Q: The target's only cysteine lies on a strand within the binding site. The target is a HicA-like toxin of a HicAB toxin-antitoxin system from Chromatiaceae, and the binder is a nanobody.

The target sequence is MMVSTNPDVRALVRWALKQYPWLCLEPGSKHWRLRSERSQDFTPIPVSPSEFKVVKQLRAQIRRLAQQGRGLIDSKRR

The starting nanobody is QVQLVESGGGLVQAGGSLRLSCAASGNIASLGIMGWYRQTPGSQRELVATIGIIGGRFAGNTNYVDSVKGRFTISGDNAKNTVYLQMSSLKPEDTAVYYCNLKNFYPGEGLRVFYWGQGTQVTVSS

Structure prediction before any mutation:
Amino acid sequence: MMVSTNPDVRALVRWALKQYPWLCLEPGSKHWRLRSERSQDFTPIPVSPSEFKVVKQLRAQIRRLAQQGRGLIDSKRR
Amino acid sequence: QVQLVESGGGLVQAGGSLRLSCAASGNIASLGIMGWYRQTPGSQRELVATIGIIGGRFAGNTNYVDSVKGRFTISGDNAKNTVYLQMSSLKPEDTAVYYCNLKNFYPGEGLRVFYWGQGTQVTVSS
């Protein structure tokens, strides 16, 4: 499964899913999304980013998403 | 990609029964969980029932929220890639939008992908 054509974006997504067990992938209209079980929000994943700054921006967005409170589903894992 | 289509909702009197269906179009991963959540306005989605997927087949590892145990039964049809929720002894408290959910796990790739249906309304009148 290819969430992005950019290998740095793919590596970042795999890192995020390992680092934050409450995140998951879901399909969006144009982009895959990272979604948190602890938040109402999501982060779209760029398919073919041309600028390296996009990868740094994505990392910050993922960290912000992962630090948010309760999400769409009440998780009972603790 | 997978699409989930729920059906079987409607209006029913308390004490009645309904059978919800969720058909998955596309390939189910070899490892996963499929099931049902429900939601009332202003609340988060609540787990209702799940069934495990092993080797691409519904495995019979079922789980239920306490409030529906003994009244609801989840089952799967591998030939149709469809799960069912048989709801019996329905109560007004069961009134909600019921959403189908599929969790595909790819442990070798370190990925997990969740899919949601659009929902089907169940209304239980007293």

How do they meet?

A: All structures and binding effects here are computed, not measured, and residues are numbered sequentially, without an antibody scheme. The nanobody's CDR3 runs along the target strand holding that cysteine, C24, and CDR3 residues R112 and F114 form backbone hydrogen bonds with target L25. Each design is compared with the reference, the best so far, initially the starting nanobody.

Q: What do the nanobody mutations R112M and F114T do to target engagement?

A: They probably weaken it greatly, and no reliable pose emerges. R112 hydrogen-bonds to the target backbone at L17, Y20, P21 and L23, which methionine's side chain cannot do. F114 rests on target C24, and threonine offers less surface. Either loss could be responsible.

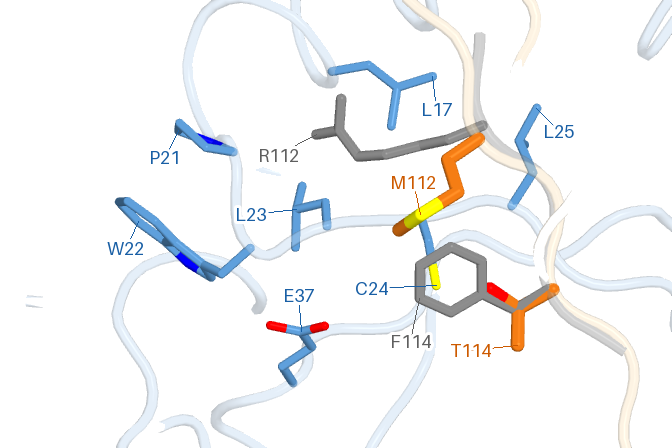
R112M and F114T overlaid on the reference pose near target L17, P21 and C24, with old side chains gray, new ones orange and target residues blue. Only one of the repeated predictions is pictured each time, with dashes for its possible hydrogen bonds; some don't hold up in repeat predictions, and the text doesn't count them.

Q: Do G108R and L111D, both in CDR3, favour binding or disfavour it?

A: They are predicted to disfavour it strongly, leaving the pose uncertain. G108 only grazes target R14, whereas L111 lies against target M1, L17 and L25. A charged aspartate plausibly suits that greasy patch poorly, though the mutations are not separated.

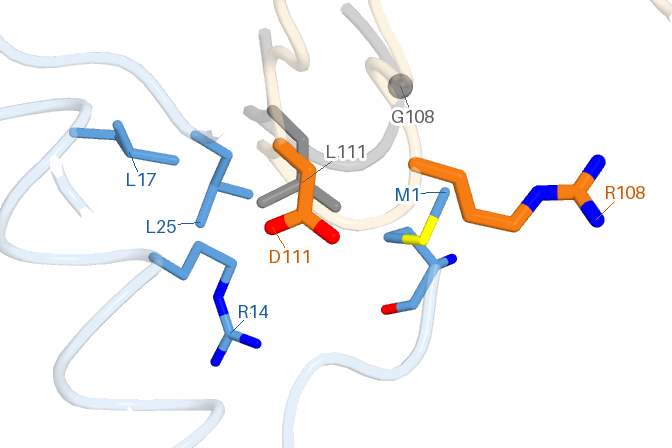
G108R and L111D near target M1, R14, L17 and L25.

Q: Is G108R with F114L deleterious to binding?

A: No, the pair is predicted to be advantageous and becomes the reference. L114 keeps phenylalanine's contacts with target C24 and L25, while R108 makes no lasting contact. Nanobody K103 gains a salt bridge to target E37 and Y106 reaches target M1, as Q1, E109 and L111 each lose a contact. Neither mutation can take sole credit, but tolerance of R108 points to aspartate as the previous design's problem.

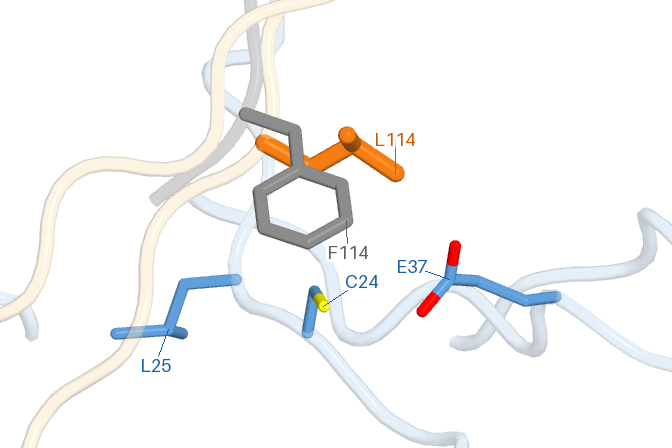
F114L beside target C24, L25 and E37.

Q: How would L111P with L114F affect engagement?

A: Probably much weaker engagement, with no dependable pose. L111 sits against target L17 and L25, and position 114 merely regains its starting residue. Proline is the likelier cause, since it restricts the backbone just before the stretch that pairs with the target strand.

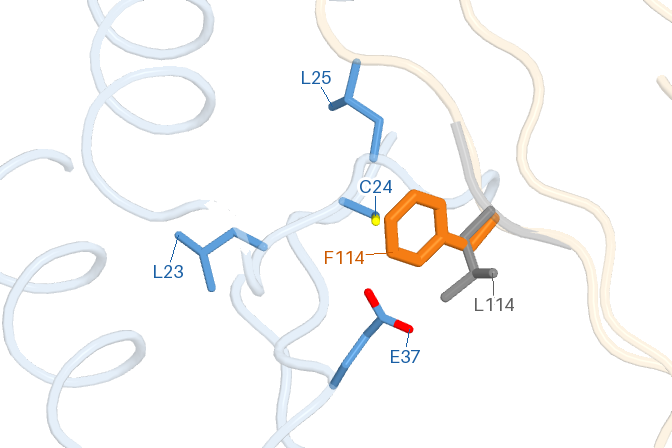
L114F overlaid on the reference pose near target C24, L25 and E37.

Q: Does E109G favour binding or disfavour it?

A: Neither, the prediction suggests, so the reference stays. This CDR3 glutamate only brushes target R14, as does glycine. Despite their opposite charges, E109 and R14 apparently gain little from each other.

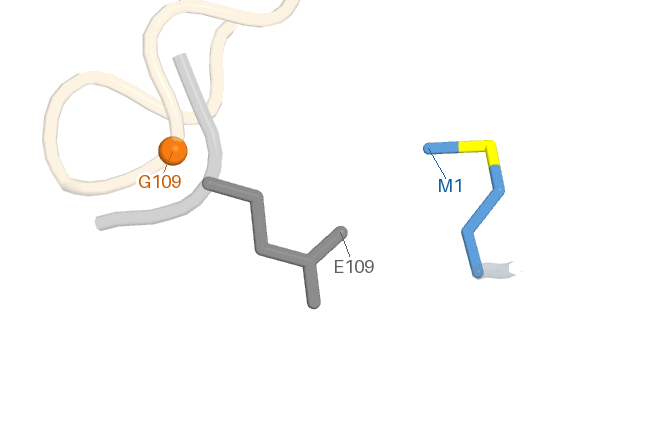
E109G with target M1.

Q: Are Y106R and R112Y deleterious?

A: Yes, severely so in the prediction, which finds no convincing pose. CDR3 loses the tyrosine that rests on target M1. At 112, a rigid ring with one hydroxyl is unlikely to reproduce arginine's hydrogen bonds to several backbone groups. Both may contribute.

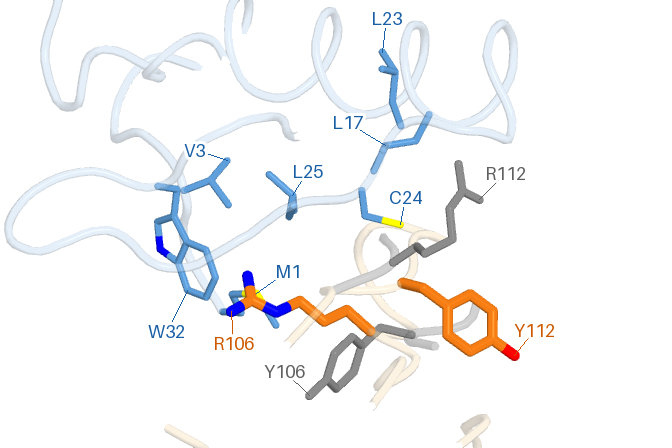
Y106R and R112Y overlaid on the reference pose near target M1, L17 and L23.

Q: What should V113I do to engagement?

A: Probably strengthen it, and this design becomes the reference. Isoleucine touches the same target residues as valine, M1, L25 and W32, and its extra carbon may fill that hydrophobic patch better. Nearby, nanobody L111 trades target L25 for M1, and Y106 leaves M1.

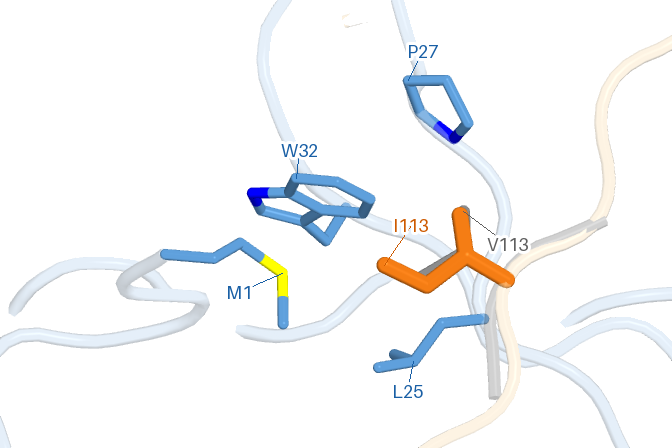
V113I among target M1, L25, P27 and W32.

Q: Do K103R and Y115G favour binding?

A: They are predicted to disfavour it heavily, and the pose becomes unreliable. K103 touches target C24 and pairs with E37; arginine keeps the charge but changes the shape. Glycine removes the ring lying on target P27 and may loosen the end of CDR3. Their effects cannot be told apart.

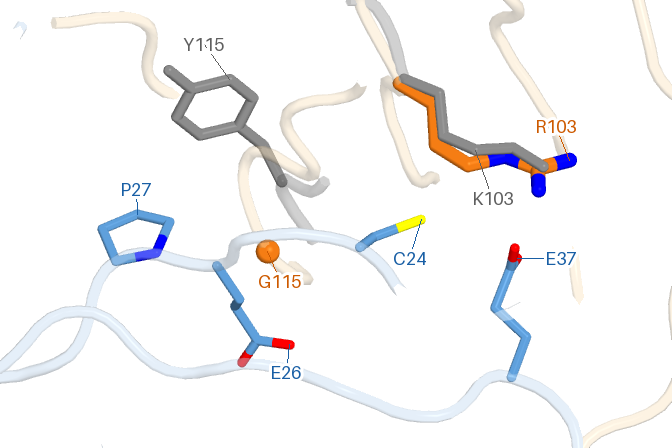
K103R and Y115G overlaid on the reference pose near target C24, P27 and E37.

Q: Are L111F and I113F deleterious to binding?

A: No, they are predicted to be neutral, and the reference stands. Where L111 touches target M1, F111 reaches V3, V13, R14, L17 and L25. F113 adds target V3 to isoleucine's partners. Meanwhile, framework Q44 loses its hold on target S39 and Q40. The patch seems to accept larger rings without a net reward.

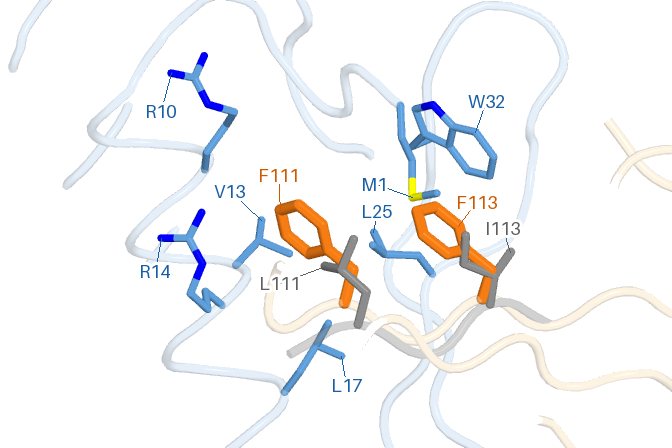
L111F and I113F near target M1, V13, L17, L25 and W32.

Q: What follows for engagement from S30R with L114Q?

A: Probably stronger engagement, and both carry forward into the reference. R30, in CDR1, has no stable target contact, like the serine before it. Q114 keeps the C24 contact and L25 backbone pairing, and its amide adds a hydrogen bond to target E26. Framework Y37 and W116 also gain hydrogen bonds, to target E37 and E26 respectively. This suggests that 114 matters more, though it is not changed alone.

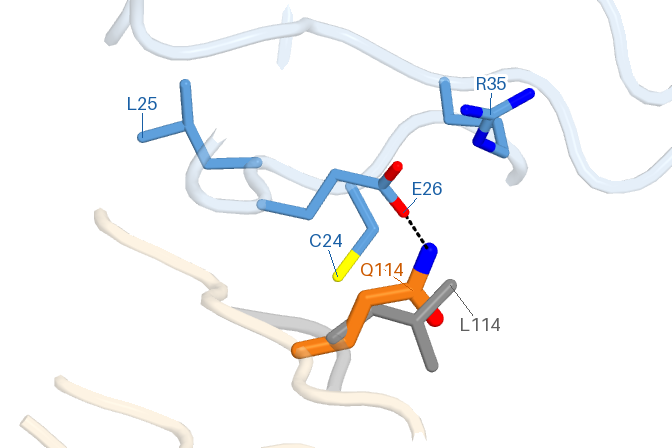
L114Q beside target C24, L25, E26 and R35.

Q: Do R112N and Q114Y favour or disfavour binding?

A: They disfavour it sharply in the prediction, with no trustworthy pose. Asparagine can donate hydrogen bonds but is probably too short to span the target backbone from L17 to L23. Tyrosine also replaces the amide that bonds to target E26.

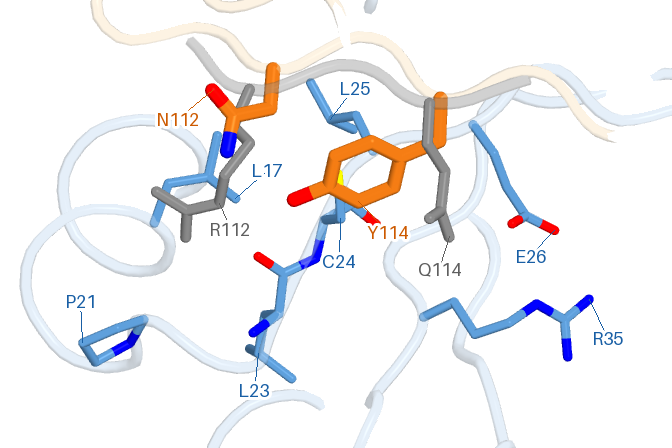
R112N and Q114Y overlaid on the reference pose near target L17, L23, C24 and E26.

Q: Are L111Q and R112Q deleterious?

A: Yes, they are expected to be highly deleterious, and the pose is unresolved. L111 now only skims target R14, L17 and L25, so suspicion falls mainly on 112. Glutamine lacks arginine's reach and the positive charge that suits backbone carbonyl oxygens.

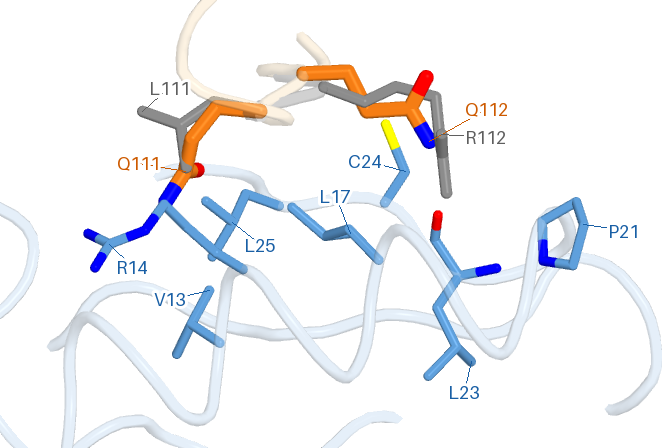
L111Q and R112Q overlaid on the reference pose near target R14, L17, P21 and L23.

Q: How is engagement expected to change with F105Y and Q114L?

A: It probably weakens, so the reference holds. CDR3 position 105 makes no consistent contact with either ring. Leucine keeps the contacts with target C24 and L25 but cannot hydrogen-bond to E26, and the bonds from framework Y37 and W116 vanish too. That mirrors the gains seen with glutamine and implicates 114.

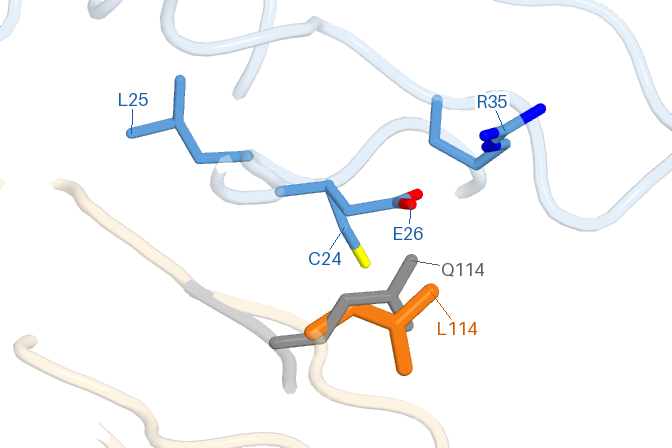
Q114L beside target C24, L25, E26 and R35.

Q: Does L111M favour binding or disfavour it?

A: Neither, going by the prediction, and it is not kept. Methionine settles against target M1 and L25, where leucine makes only glancing contacts. Extra hydrophobic contact here again seems to buy little.

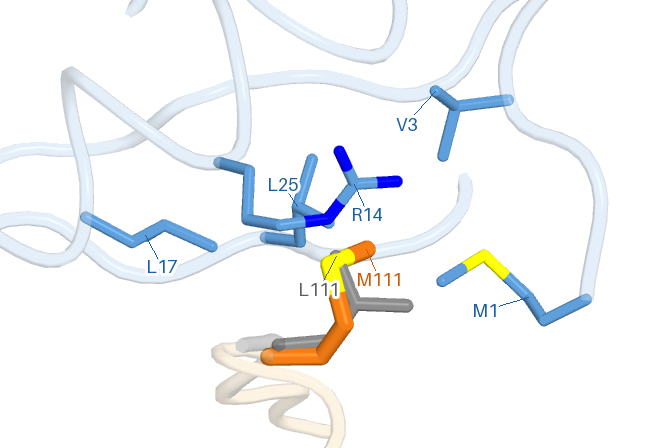
L111M near target M1, R14, L17 and L25.

Q: Is I113V deleterious?

A: No, it is predicted to be neutral, and the reference keeps isoleucine. Valine still touches target M1, L25 and W32, while framework Q44 gains a hydrogen bond to the backbone of target R38. Isoleucine's earlier advantage may depend on the surrounding sequence; the contacts do not settle why.

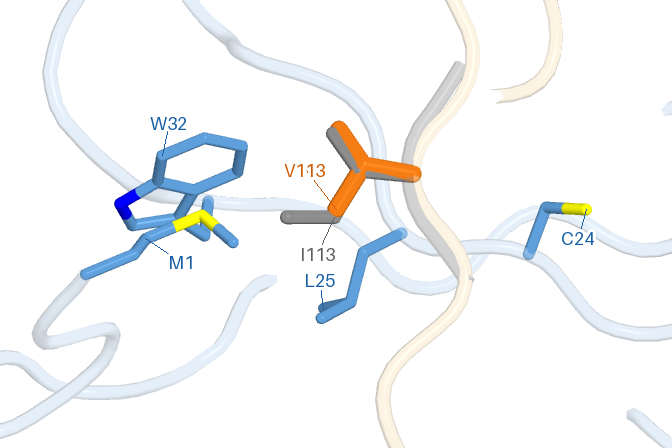
I113V among target M1, L25 and W32.

Q: What would L31I and Q114A mean for engagement?

A: Probably no change, so neither is adopted. CDR1 position 31 has no persistent contact either way. Alanine loses the hydrogen bond to target E26 but keeps the C24 contact and L25 pairing, and framework Y37 and W116 retain their bonds. Nanobody Q44 shifts from target S39 and Q40 to R38, while R45 and Y106 gain contacts with target Q40 and M1. Glutamine's own hydrogen bond thus looks dispensable.

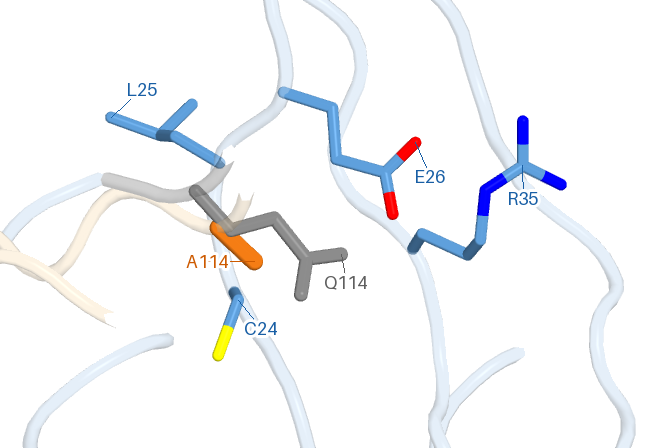
Q114A beside target C24, L25, E26 and R35.

Q: Do I113V and Q114I favour binding?

A: They are predicted to disfavour it, and the reference remains. V113 keeps its contacts and is neutral alone, which points to I114. Isoleucine presses on target E26 without a hydrogen bond. Framework Y37 loses target E37 and Q44 loses its bond to target S39, although L111 sits more firmly on target L17 and L25. A bulky nonpolar group may disturb this polar corner in a way alanine does not.

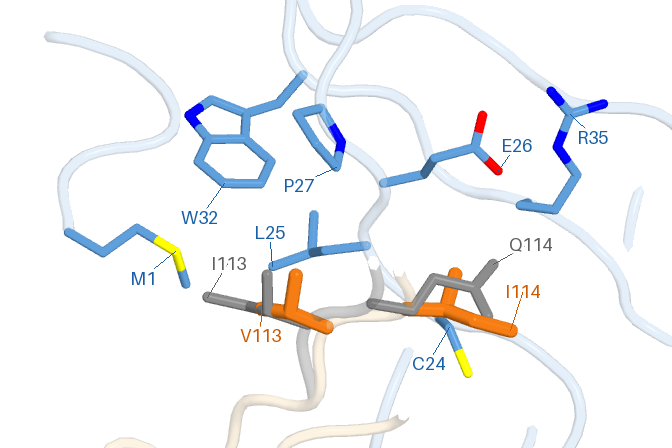
I113V and Q114I near target M1, C24, L25, E26 and W32.

Q: Are R112M and Q114H deleterious to binding?

A: Yes, the predicted loss is large, and no credible pose appears. Histidine might still hydrogen-bond to target E26, but methionine again removes arginine's side-chain bonds to the target backbone, the likelier cause.

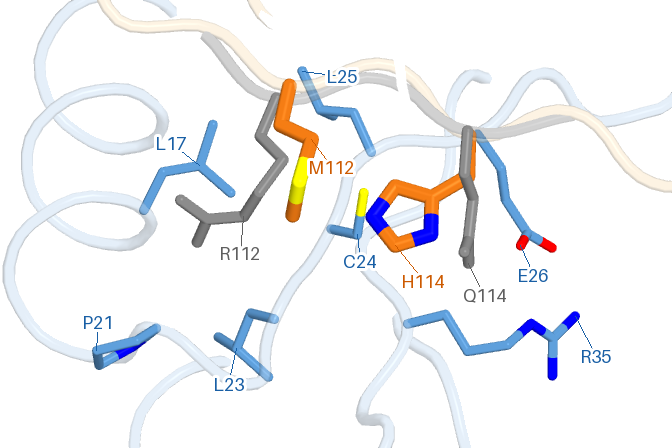
R112M and Q114H overlaid on the reference pose near target L17, P21, L23 and E26.

Q: Which design comes out best overall?

A: The one carrying S30R, G108R, V113I and F114Q. It is predicted to bind far better than the starting nanobody, with a confidently modelled interface.

Its sequence is QVQLVESGGGLVQAGGSLRLSCAASGNIARLGIMGWYRQTPGSQRELVATIGIIGGRFAGNTNYVDSVKGRFTISGDNAKNTVYLQMSSLKPEDTAVYYCNLKNFYPREGLRIQYWGQGTQVTVSS

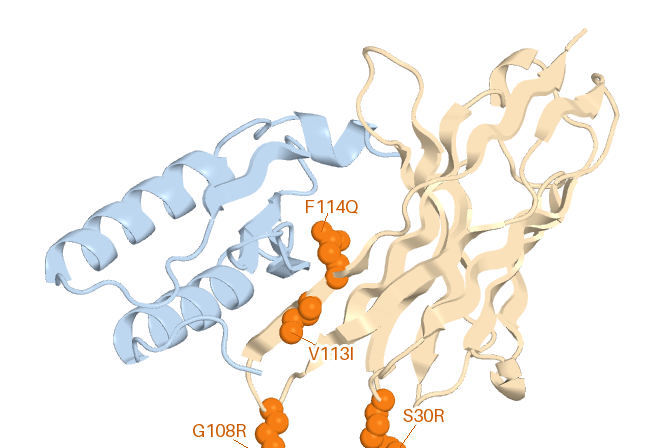
The whole final complex, with the target pale blue, the nanobody pale orange and side chains that differ from the start as orange spheres.

Q: What does this target want from a binder?

A: The predictions favour a CDR3 that pairs, through positions 112 and 114, with the backbone of target L25. Position 112 appears to need arginine, whose long, charged side chain bonds to the target backbone at L17, Y20, P21 and L23. Every design replacing it fares far worse, although each carries a second mutation.

Position 113 suits a hydrophobic side chain against target M1, L25 and W32, with isoleucine a good choice. Position 111 accepts leucine, methionine or phenylalanine, but extra bulk brings no evident gain. At 114, glutamine or alanine is favoured over leucine or isoleucine, seemingly because they preserve the hydrogen bond from framework Y37 to target E37, alongside that from W116 to target E26.

The predictions also favour keeping K103 for its salt bridge to target E37 and Y115 for its contact with target P27, though these two are only changed together. They argue against aspartate or proline at 111, bulky nonpolar residues at 114 and, above all, giving up R112.